Scientist: The target is the bacterial ribonuclease VapC: MLLDTHIWLWALLDPARLSRAVRALLASPTETLRLSPISVWEAVMLAERGRIALEPDPRSWLDRALAAAPVAEAPLTFEVAMASRSIALDHKDPADRFIAASALVFGLTLVTADARLLDCPDIEVLANR

The starting design is a 63-residue minibinder: MNAFERYFKLAELLLKIAGKKITFLAVDEYDGKVAAAVRDKDGNTLYAYFDDNDEIVVVKKKA

This is the structural model for those sequences.
């Protein structure tokens, strides 16, 4: 399973936004949960823009988040970068393209609430509902 | 319980205790342990963590 950025952030900052099914998935001992480095980059950017609070600072917050709720890295490889340019997504958001490409390249199901990602024909998706 | 299930229990408890007084939920640390934290509108912080006996402890830190 690959978590999109908002699913990951909601799990830590606002779990009430997760559906019961997604919370059960995250709590499952048999699921390997993965996160793209792009989601970390997005979280830092959102904090810099005042959209979320990552206390006391993004670096320390990240270390605590990974300790509290471990996820494995889905690394940004050359293959992911190449796939991000060709993935069948209508919108131009680079973060969403890299995350969807990571799901495709690594054969992961993407957990998301974004309708545009849910409609991507190239990847397996699980809706937050 | 895995780490997400443990964290969800802490977070849900704090949100229930703090009610409408909170400004945000945070991942934090207290007494060397992984904690959930909420800050109220007065600047006070509630921490929740599991102790060495796997019991939930709630601590209030005044602003």
């Amino acid at each position: 399973m690959l978590l999109d950025t908002h699913i990951w952030l909601w799990a830590l900052l606002d779990p009430a936004r997760l559906s019961r099914a997604v919370r059960a998935l995250l709590a499952s001992p048999t699921e390997t949960l993965r996160l793209s480095p792009i989601s970390v980059w997005e979280a830092v950017m959102l904090a810099e823009r005042g959209r979320i609070a990552l206390e006391p600072d993004p670096r320390s917050w990240l270390d605590r988040a990974l300790a509290a709720a471990p996820v494995a890295e889905a690394p940004l490889t050359f293959e992911v970068a190449m796939a991000s340019r060709s993935i069948a997504l209508d919108h131009k958001d680079p973060a969403d393209r890299f995350i969807a490409a990571s799901a495709l390249v690594f054969g992961l199901t993407l957990v998301t609430a974004d309708a545009r990602l849910l409609d991507c024909p190239d990847i397996e998706v699980l809706a937050n509902r | 319980m895995n780490a997400f299930e443990r964290y969800f229990k802490l977070a849900e408890l704090l949100l229930k205790i703090a009610g409408k007084k909170i400004t945000f939920l945070a991942v934090d640390e207290y007494d060397g342990k992984v904690a959930a934290a909420v800050r109220d509108k007065d600047g006070n912080t509630l921490y929740a963590y599991f102790d060495d006996n796997d019991e939930i402890v709630v601590v209030k830190k005044k602003a």

How does it sit?

Colleague: Its first helix lays Phe4, Tyr7 and Phe8 on a hydrophobic patch that includes target Ala11, Leu12 and Leu26. From its strands, Asp28 and Arg39 form salt bridges with target Arg64 and Glu55, respectively. All structures here are modelled, and all binding effects are predicted from them, not measured.

Scientist: Each step edits the incumbent, the best binder so far. What do p.Phe24His and p.Leu25Phe do?

Colleague: The ranking is about level, so the start stays. Phe25 gains packing on target Leu13 and Pro15, and His24 grazes target Ala53 and Glu55, but binder Asn2 loses a hydrogen bond.

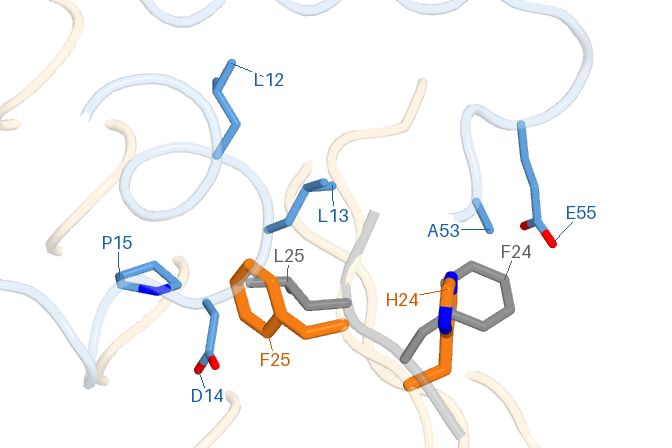
Edits p.Phe24His and p.Leu25Phe, old side chains gray and new orange, with target Leu13, Pro15, Ala53 and Glu55 in blue. Only one of the repeated predictions is pictured each time, with dashes for its possible hydrogen bonds; the text goes by what most predictions agree on, which may be fewer bonds.

Scientist: And p.Phe4Trp?

Colleague: Predicted affinity increases, making this the incumbent. Trp4 keeps most of the helix's hydrophobic contacts, gives up target Val71 and hydrogen-bonds to the backbone of target Pro70. The indole NH, which phenylalanine lacks, plausibly explains the gain.

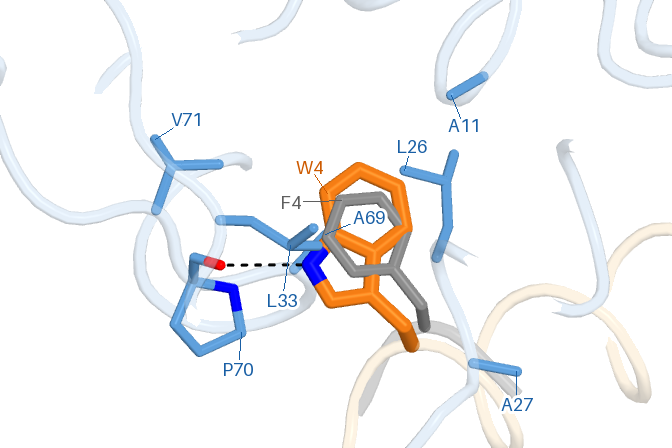
Edit p.Phe4Trp among target Leu26, Leu33, Pro70 and Val71.

Scientist: What about p.Trp4Phe with p.Val27Ile?

Colleague: That ranks far lower, and no reliable pose emerges. The indole is gone and the first strand carries extra bulk, but there are no contacts to apportion the blame.

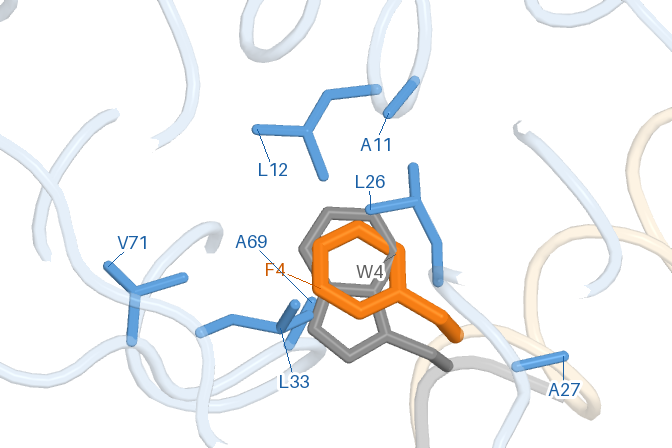
Edit p.Trp4Phe with target Ala11, Leu26 and Leu33.

Scientist: How do p.Ala3Pro, p.Glu12Asp and p.Asp54Gly fare?

Colleague: The prediction hardly moves, so none is kept. In the helix, Pro3 still meets target Pro70 and Asp12 preserves a salt bridge to target Arg23. Binder position 54 has no lasting contact either way.

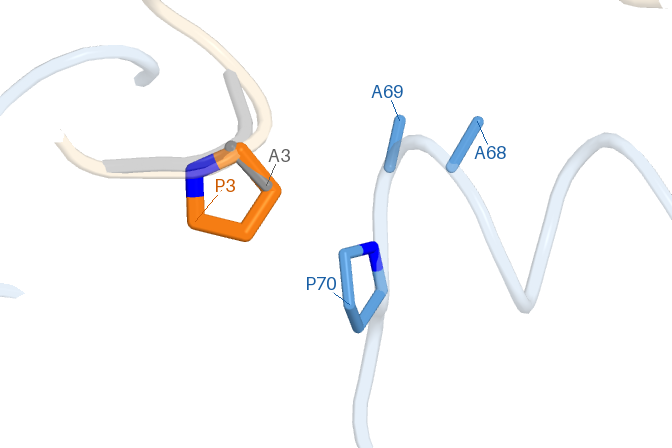
Edit p.Ala3Pro beside target Ala68, Ala69 and Pro70.

Scientist: And p.Trp4Phe, p.Phe24Thr and p.Arg39Lys together?

Colleague: They come out behind in the prediction. Phe4 cannot hydrogen-bond to target Pro70, and Lys39, though still positive, loses the salt bridge to target Glu55. Either loss could matter; binder position 24 remains disengaged.

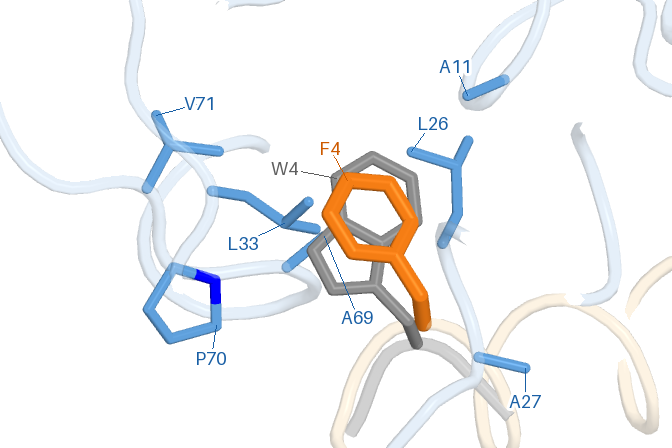
Edit p.Trp4Phe near target Leu26, Pro70 and Val71.

Scientist: What does p.Leu25Phe do alone?

Colleague: Predicted affinity is essentially unchanged, and Leu25 stays. The ring reaches target Leu13 and Pro15, where leucine had no stable contact, so added packing need not bring a benefit.

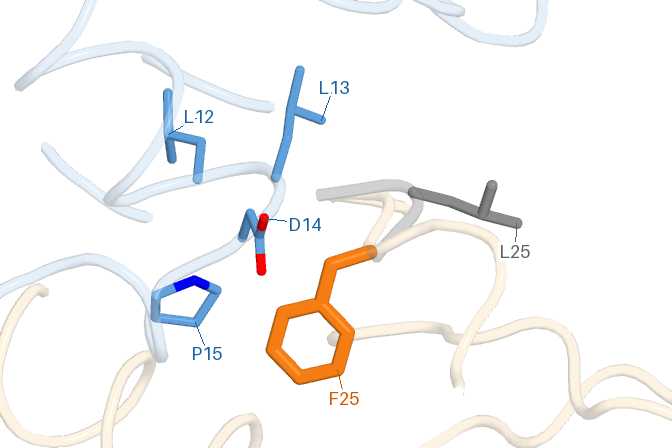
Edit p.Leu25Phe by target Leu13 and Pro15, with the old binder overlaid on the new pose.

Scientist: And p.Asn2Leu, in the loop before the helix?

Colleague: The modelled interface deteriorates. Asn2 hydrogen-bonds to the backbone of target Ala27, whereas Leu2 moves to target Ala68, and binder Ala3 leaves target Pro70. Losing the polar side chain seems to rearrange the N-terminus unfavorably.

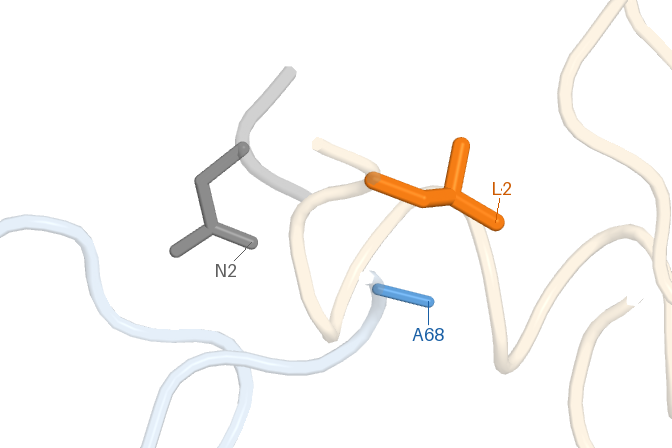
Edit p.Asn2Leu by target Ala68, with the old binder overlaid on the new pose.

Scientist: What comes of p.Trp4Phe, p.Tyr7Arg and p.Leu25Phe?

Colleague: That variant is predicted to bind worse. Arg7 retains tyrosine's contacts with target Leu12, and Phe25 only brushes the target. The lost bond from Trp4 to target Pro70 is a likely contributor, though this step doesn't isolate it.

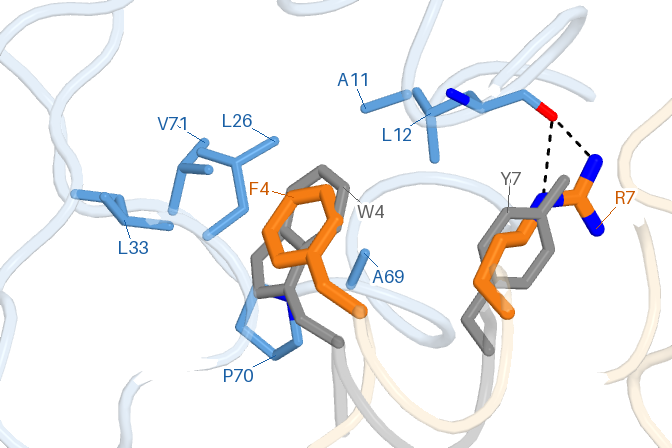
Edits p.Trp4Phe and p.Tyr7Arg with target Leu12, Leu26 and Pro70.

Scientist: How about p.Asn2Thr, p.Tyr7Phe and p.Ala26Asp?

Colleague: They rank alongside the incumbent, which stays. Thr2 keeps the hydrogen bond to target Ala27, while Phe7 loses the one to target Leu12. Asp26 bonds with target Trp61 and Arg64 but sits near the like charge of target Glu55. Gains and losses may cancel.

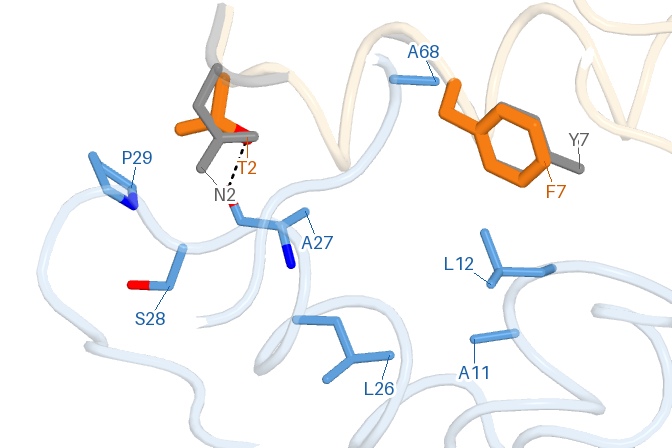
Edits p.Asn2Thr and p.Tyr7Phe with target Leu12, Ala27 and Pro29.

Scientist: And p.Asp28Phe, on the first strand?

Colleague: Predicted affinity decreases. The ring rests against target Arg64, apparently a poor substitute for aspartate's salt bridge to that positive side chain.

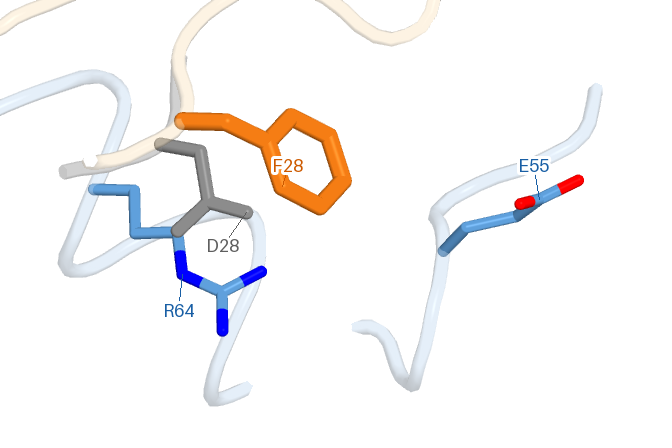
Edit p.Asp28Phe beside target Glu55 and Arg64.

Scientist: What happens with p.Trp4Phe and p.Arg39Thr?

Colleague: The pair falls far behind in the prediction, without a trustworthy pose. The side chains that bond to target Pro70 and Glu55 are both replaced, which may loosen helix and sheet at once.

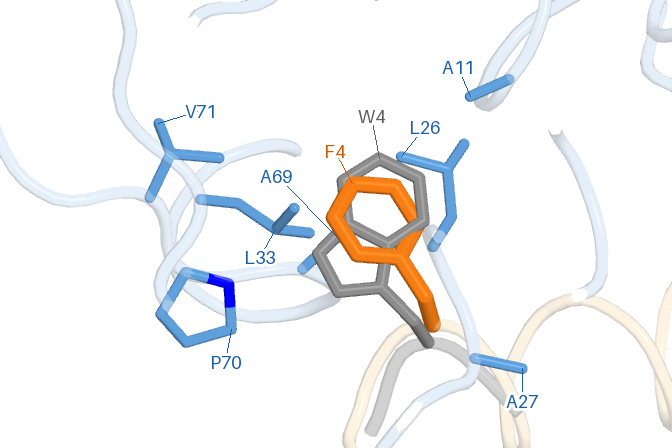
Edit p.Trp4Phe with target Leu26, Leu33 and Pro70.

Scientist: And p.Ala26Asn with p.Val34Pro?

Colleague: The modelled interface improves greatly, and both edits enter the incumbent. Where Ala26 only skims target Leu13, Asn26 packs against it and hydrogen-bonds to target Trp61 and the backbone of target Ala53. Pro34, on the second strand, touches target Ala68 as valine does. Binder Val27 shifts to target Trp61, and binder Glu29 meets target Arg64. The neutral amide is a tempting explanation, but neither edit is tested alone.

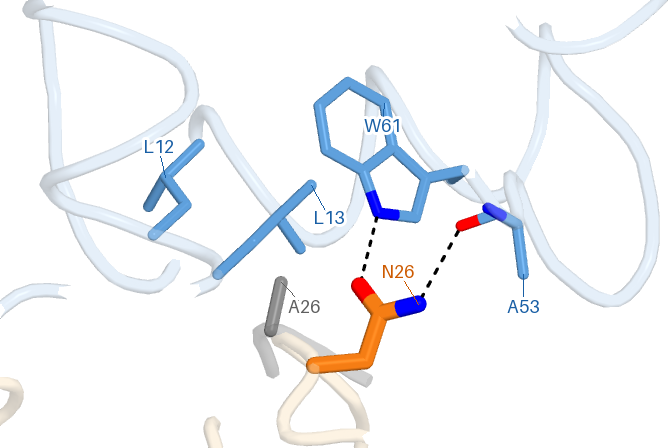
Edit p.Ala26Asn among target Leu13, Ala53 and Trp61.

Scientist: What does p.Tyr7Arg do by itself?

Colleague: Predicted affinity decreases sharply. Arg7 keeps the hydrogen bond to target Leu12 but loses the packing, and binder Asn26 lets go of target Leu13 and Ala53. In this background, the ring may help seat the strand too.

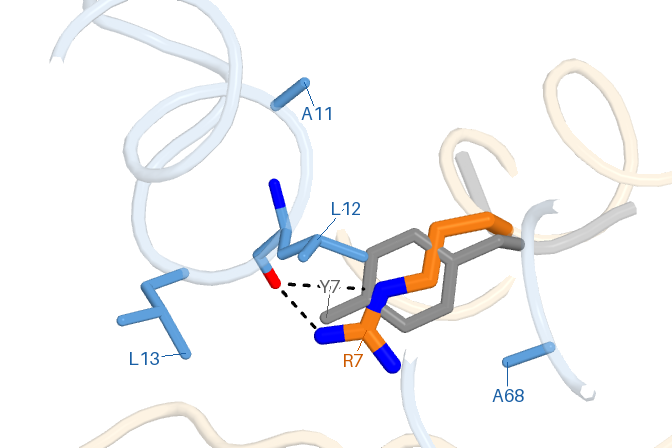
Edit p.Tyr7Arg near target Ala11, Leu12 and Leu13.

Scientist: How do p.Tyr7Phe, p.Leu25Val and p.Asp28Glu compare?

Colleague: They rank much lower. Val25 adds a backbone hydrogen bond with target Leu13, but Phe7 lacks the hydroxyl that bonds to target Leu12. The longer Glu28 loses the bridge to target Arg64 and approaches target Glu55, where repulsion is plausible.

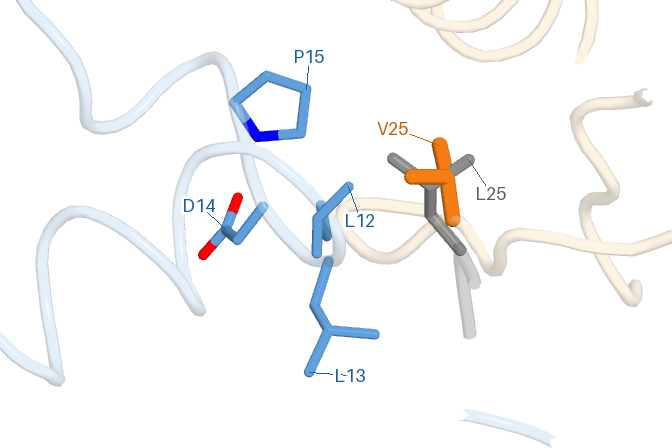
Edit p.Leu25Val beside target Leu13, Asp14 and Pro15.

Scientist: And p.Ala3Glu, p.Glu5Asp and p.Asn26Ser?

Colleague: It's roughly a tie in the prediction, so the incumbent holds. Glu3 and Asp5 maintain the contacts with target Pro70 and Ala27. Of asparagine's contacts, Ser26 retains only the bond to target Trp61, suggesting the others are dispensable.

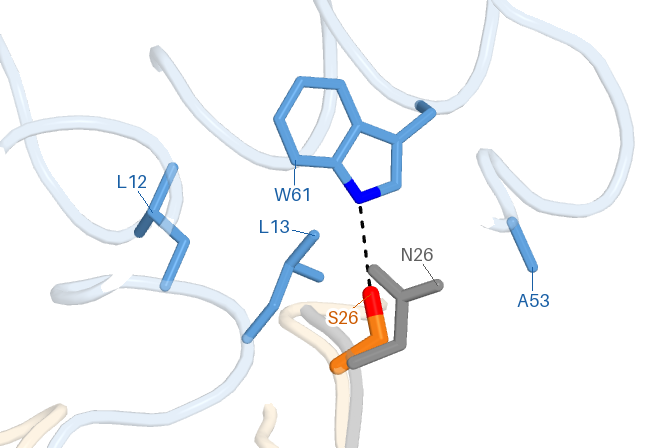
Edit p.Asn26Ser with target Leu13, Ala53 and Trp61.

Scientist: What about p.Leu25Met, p.Asn26Ser and p.Asp28Gln?

Colleague: This variant is predicted to bind better and becomes the incumbent. Met25 keeps target Pro15 and Ser26 keeps target Trp61, though both leave target Leu13. Gln28 trades the salt bridge for hydrogen bonds to target Arg64 and the backbone of target Glu55, while binder Val27 gains a backbone bond with target Leu12. A neutral amide may suit a spot between opposite charges, but the credit belongs to the set.

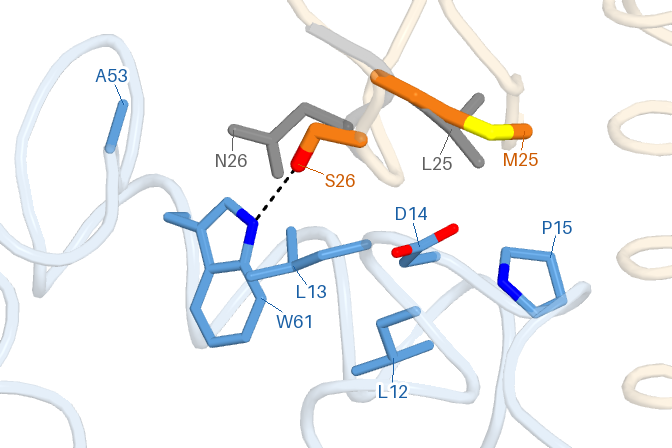
Edits p.Leu25Met and p.Asn26Ser with target Leu13, Pro15 and Trp61.

Scientist: And p.Tyr7Asn with p.Phe24His?

Colleague: The modelled interface deteriorates badly. The short Asn7 bonds to target Ala11 instead of Leu12, and binder Trp4 and Val27 also lose that leucine. His24 keeps phenylalanine's contact with target Ala53 but not Glu55. Uncovering target Leu12 may be the larger cost.

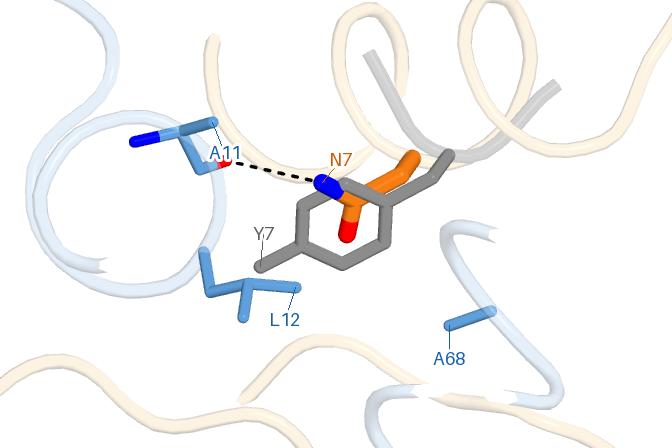
Edit p.Tyr7Asn near target Ala11, Leu12 and Ala68.

Scientist: What follows from p.Asn2Leu and p.Phe8Pro?

Colleague: They rank far lower, with no dependable pose. Proline removes the ring that covers target Ala11, Pro15, Arg23 and Leu26, and probably disrupts the helix. Leu2 is also unfavorable alone in an earlier step.

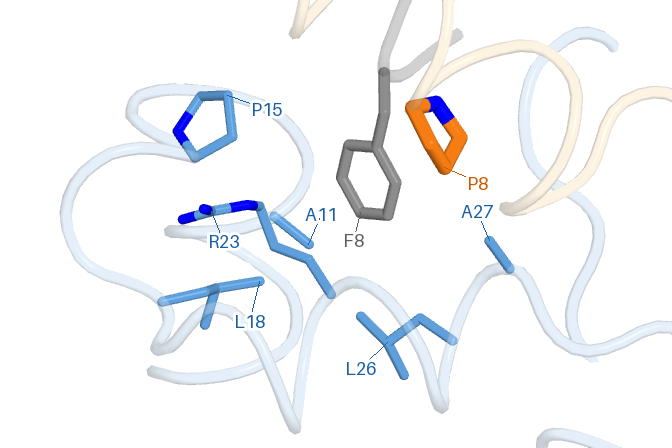
Edit p.Phe8Pro by target Pro15, Arg23 and Leu26, with the variant overlaid on the earlier design's pose.

Scientist: And p.Gln28Phe with p.Glu29Arg?

Colleague: Predicted affinity decreases steeply. Phe28 forfeits both of glutamine's hydrogen bonds, Arg29 moves from target Arg64 to Ala67 and Ala68, and binder Ser26 loses target Trp61. Target Arg64 probably prefers hydrogen-bond acceptors to a ring and another positive charge.

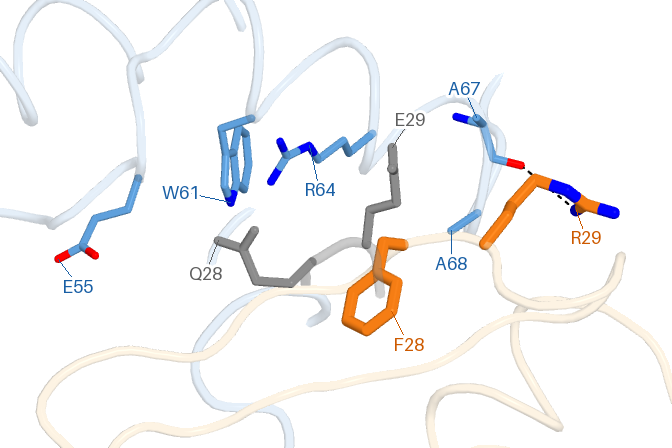
Edits p.Gln28Phe and p.Glu29Arg with target Glu55, Arg64, Ala67 and Ala68.

Scientist: Which design is best overall?

Colleague: The one carrying p.Phe4Trp, p.Leu25Met, p.Ala26Ser, p.Asp28Gln and p.Val34Pro ranks far higher than the start and has a confidently modelled interface: MNAWERYFKLAELLLKIAGKKITFMSVQEYDGKPAAAVRDKDGNTLYAYFDDNDEIVVVKKKA

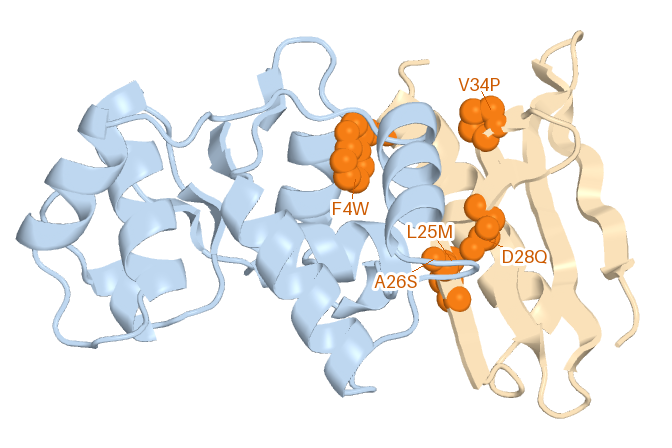
The final complex, target pale blue and binder pale orange, with side chains that differ from the start as orange spheres.

Scientist: So what does this target want from a binder?

Colleague: The predictions favor an aromatic helix face on the hydrophobic patch: Trp4 and Tyr7, which both pack and hydrogen-bond to the target backbone, alongside Phe8. On the strands, they favor a small polar residue at binder position 26 for target Trp61, glutamine or aspartate at 28 for target Arg64, and Arg39 for target Glu55. Binder position 25 tolerates several hydrophobic side chains, and Pro34's own contribution is unresolved.

They argue against leucine at binder position 2, arginine at 7 and phenylalanine at 28. Combined edits also caution, less certainly, against asparagine at 7, proline at 8, glutamate at 28 and arginine at 29.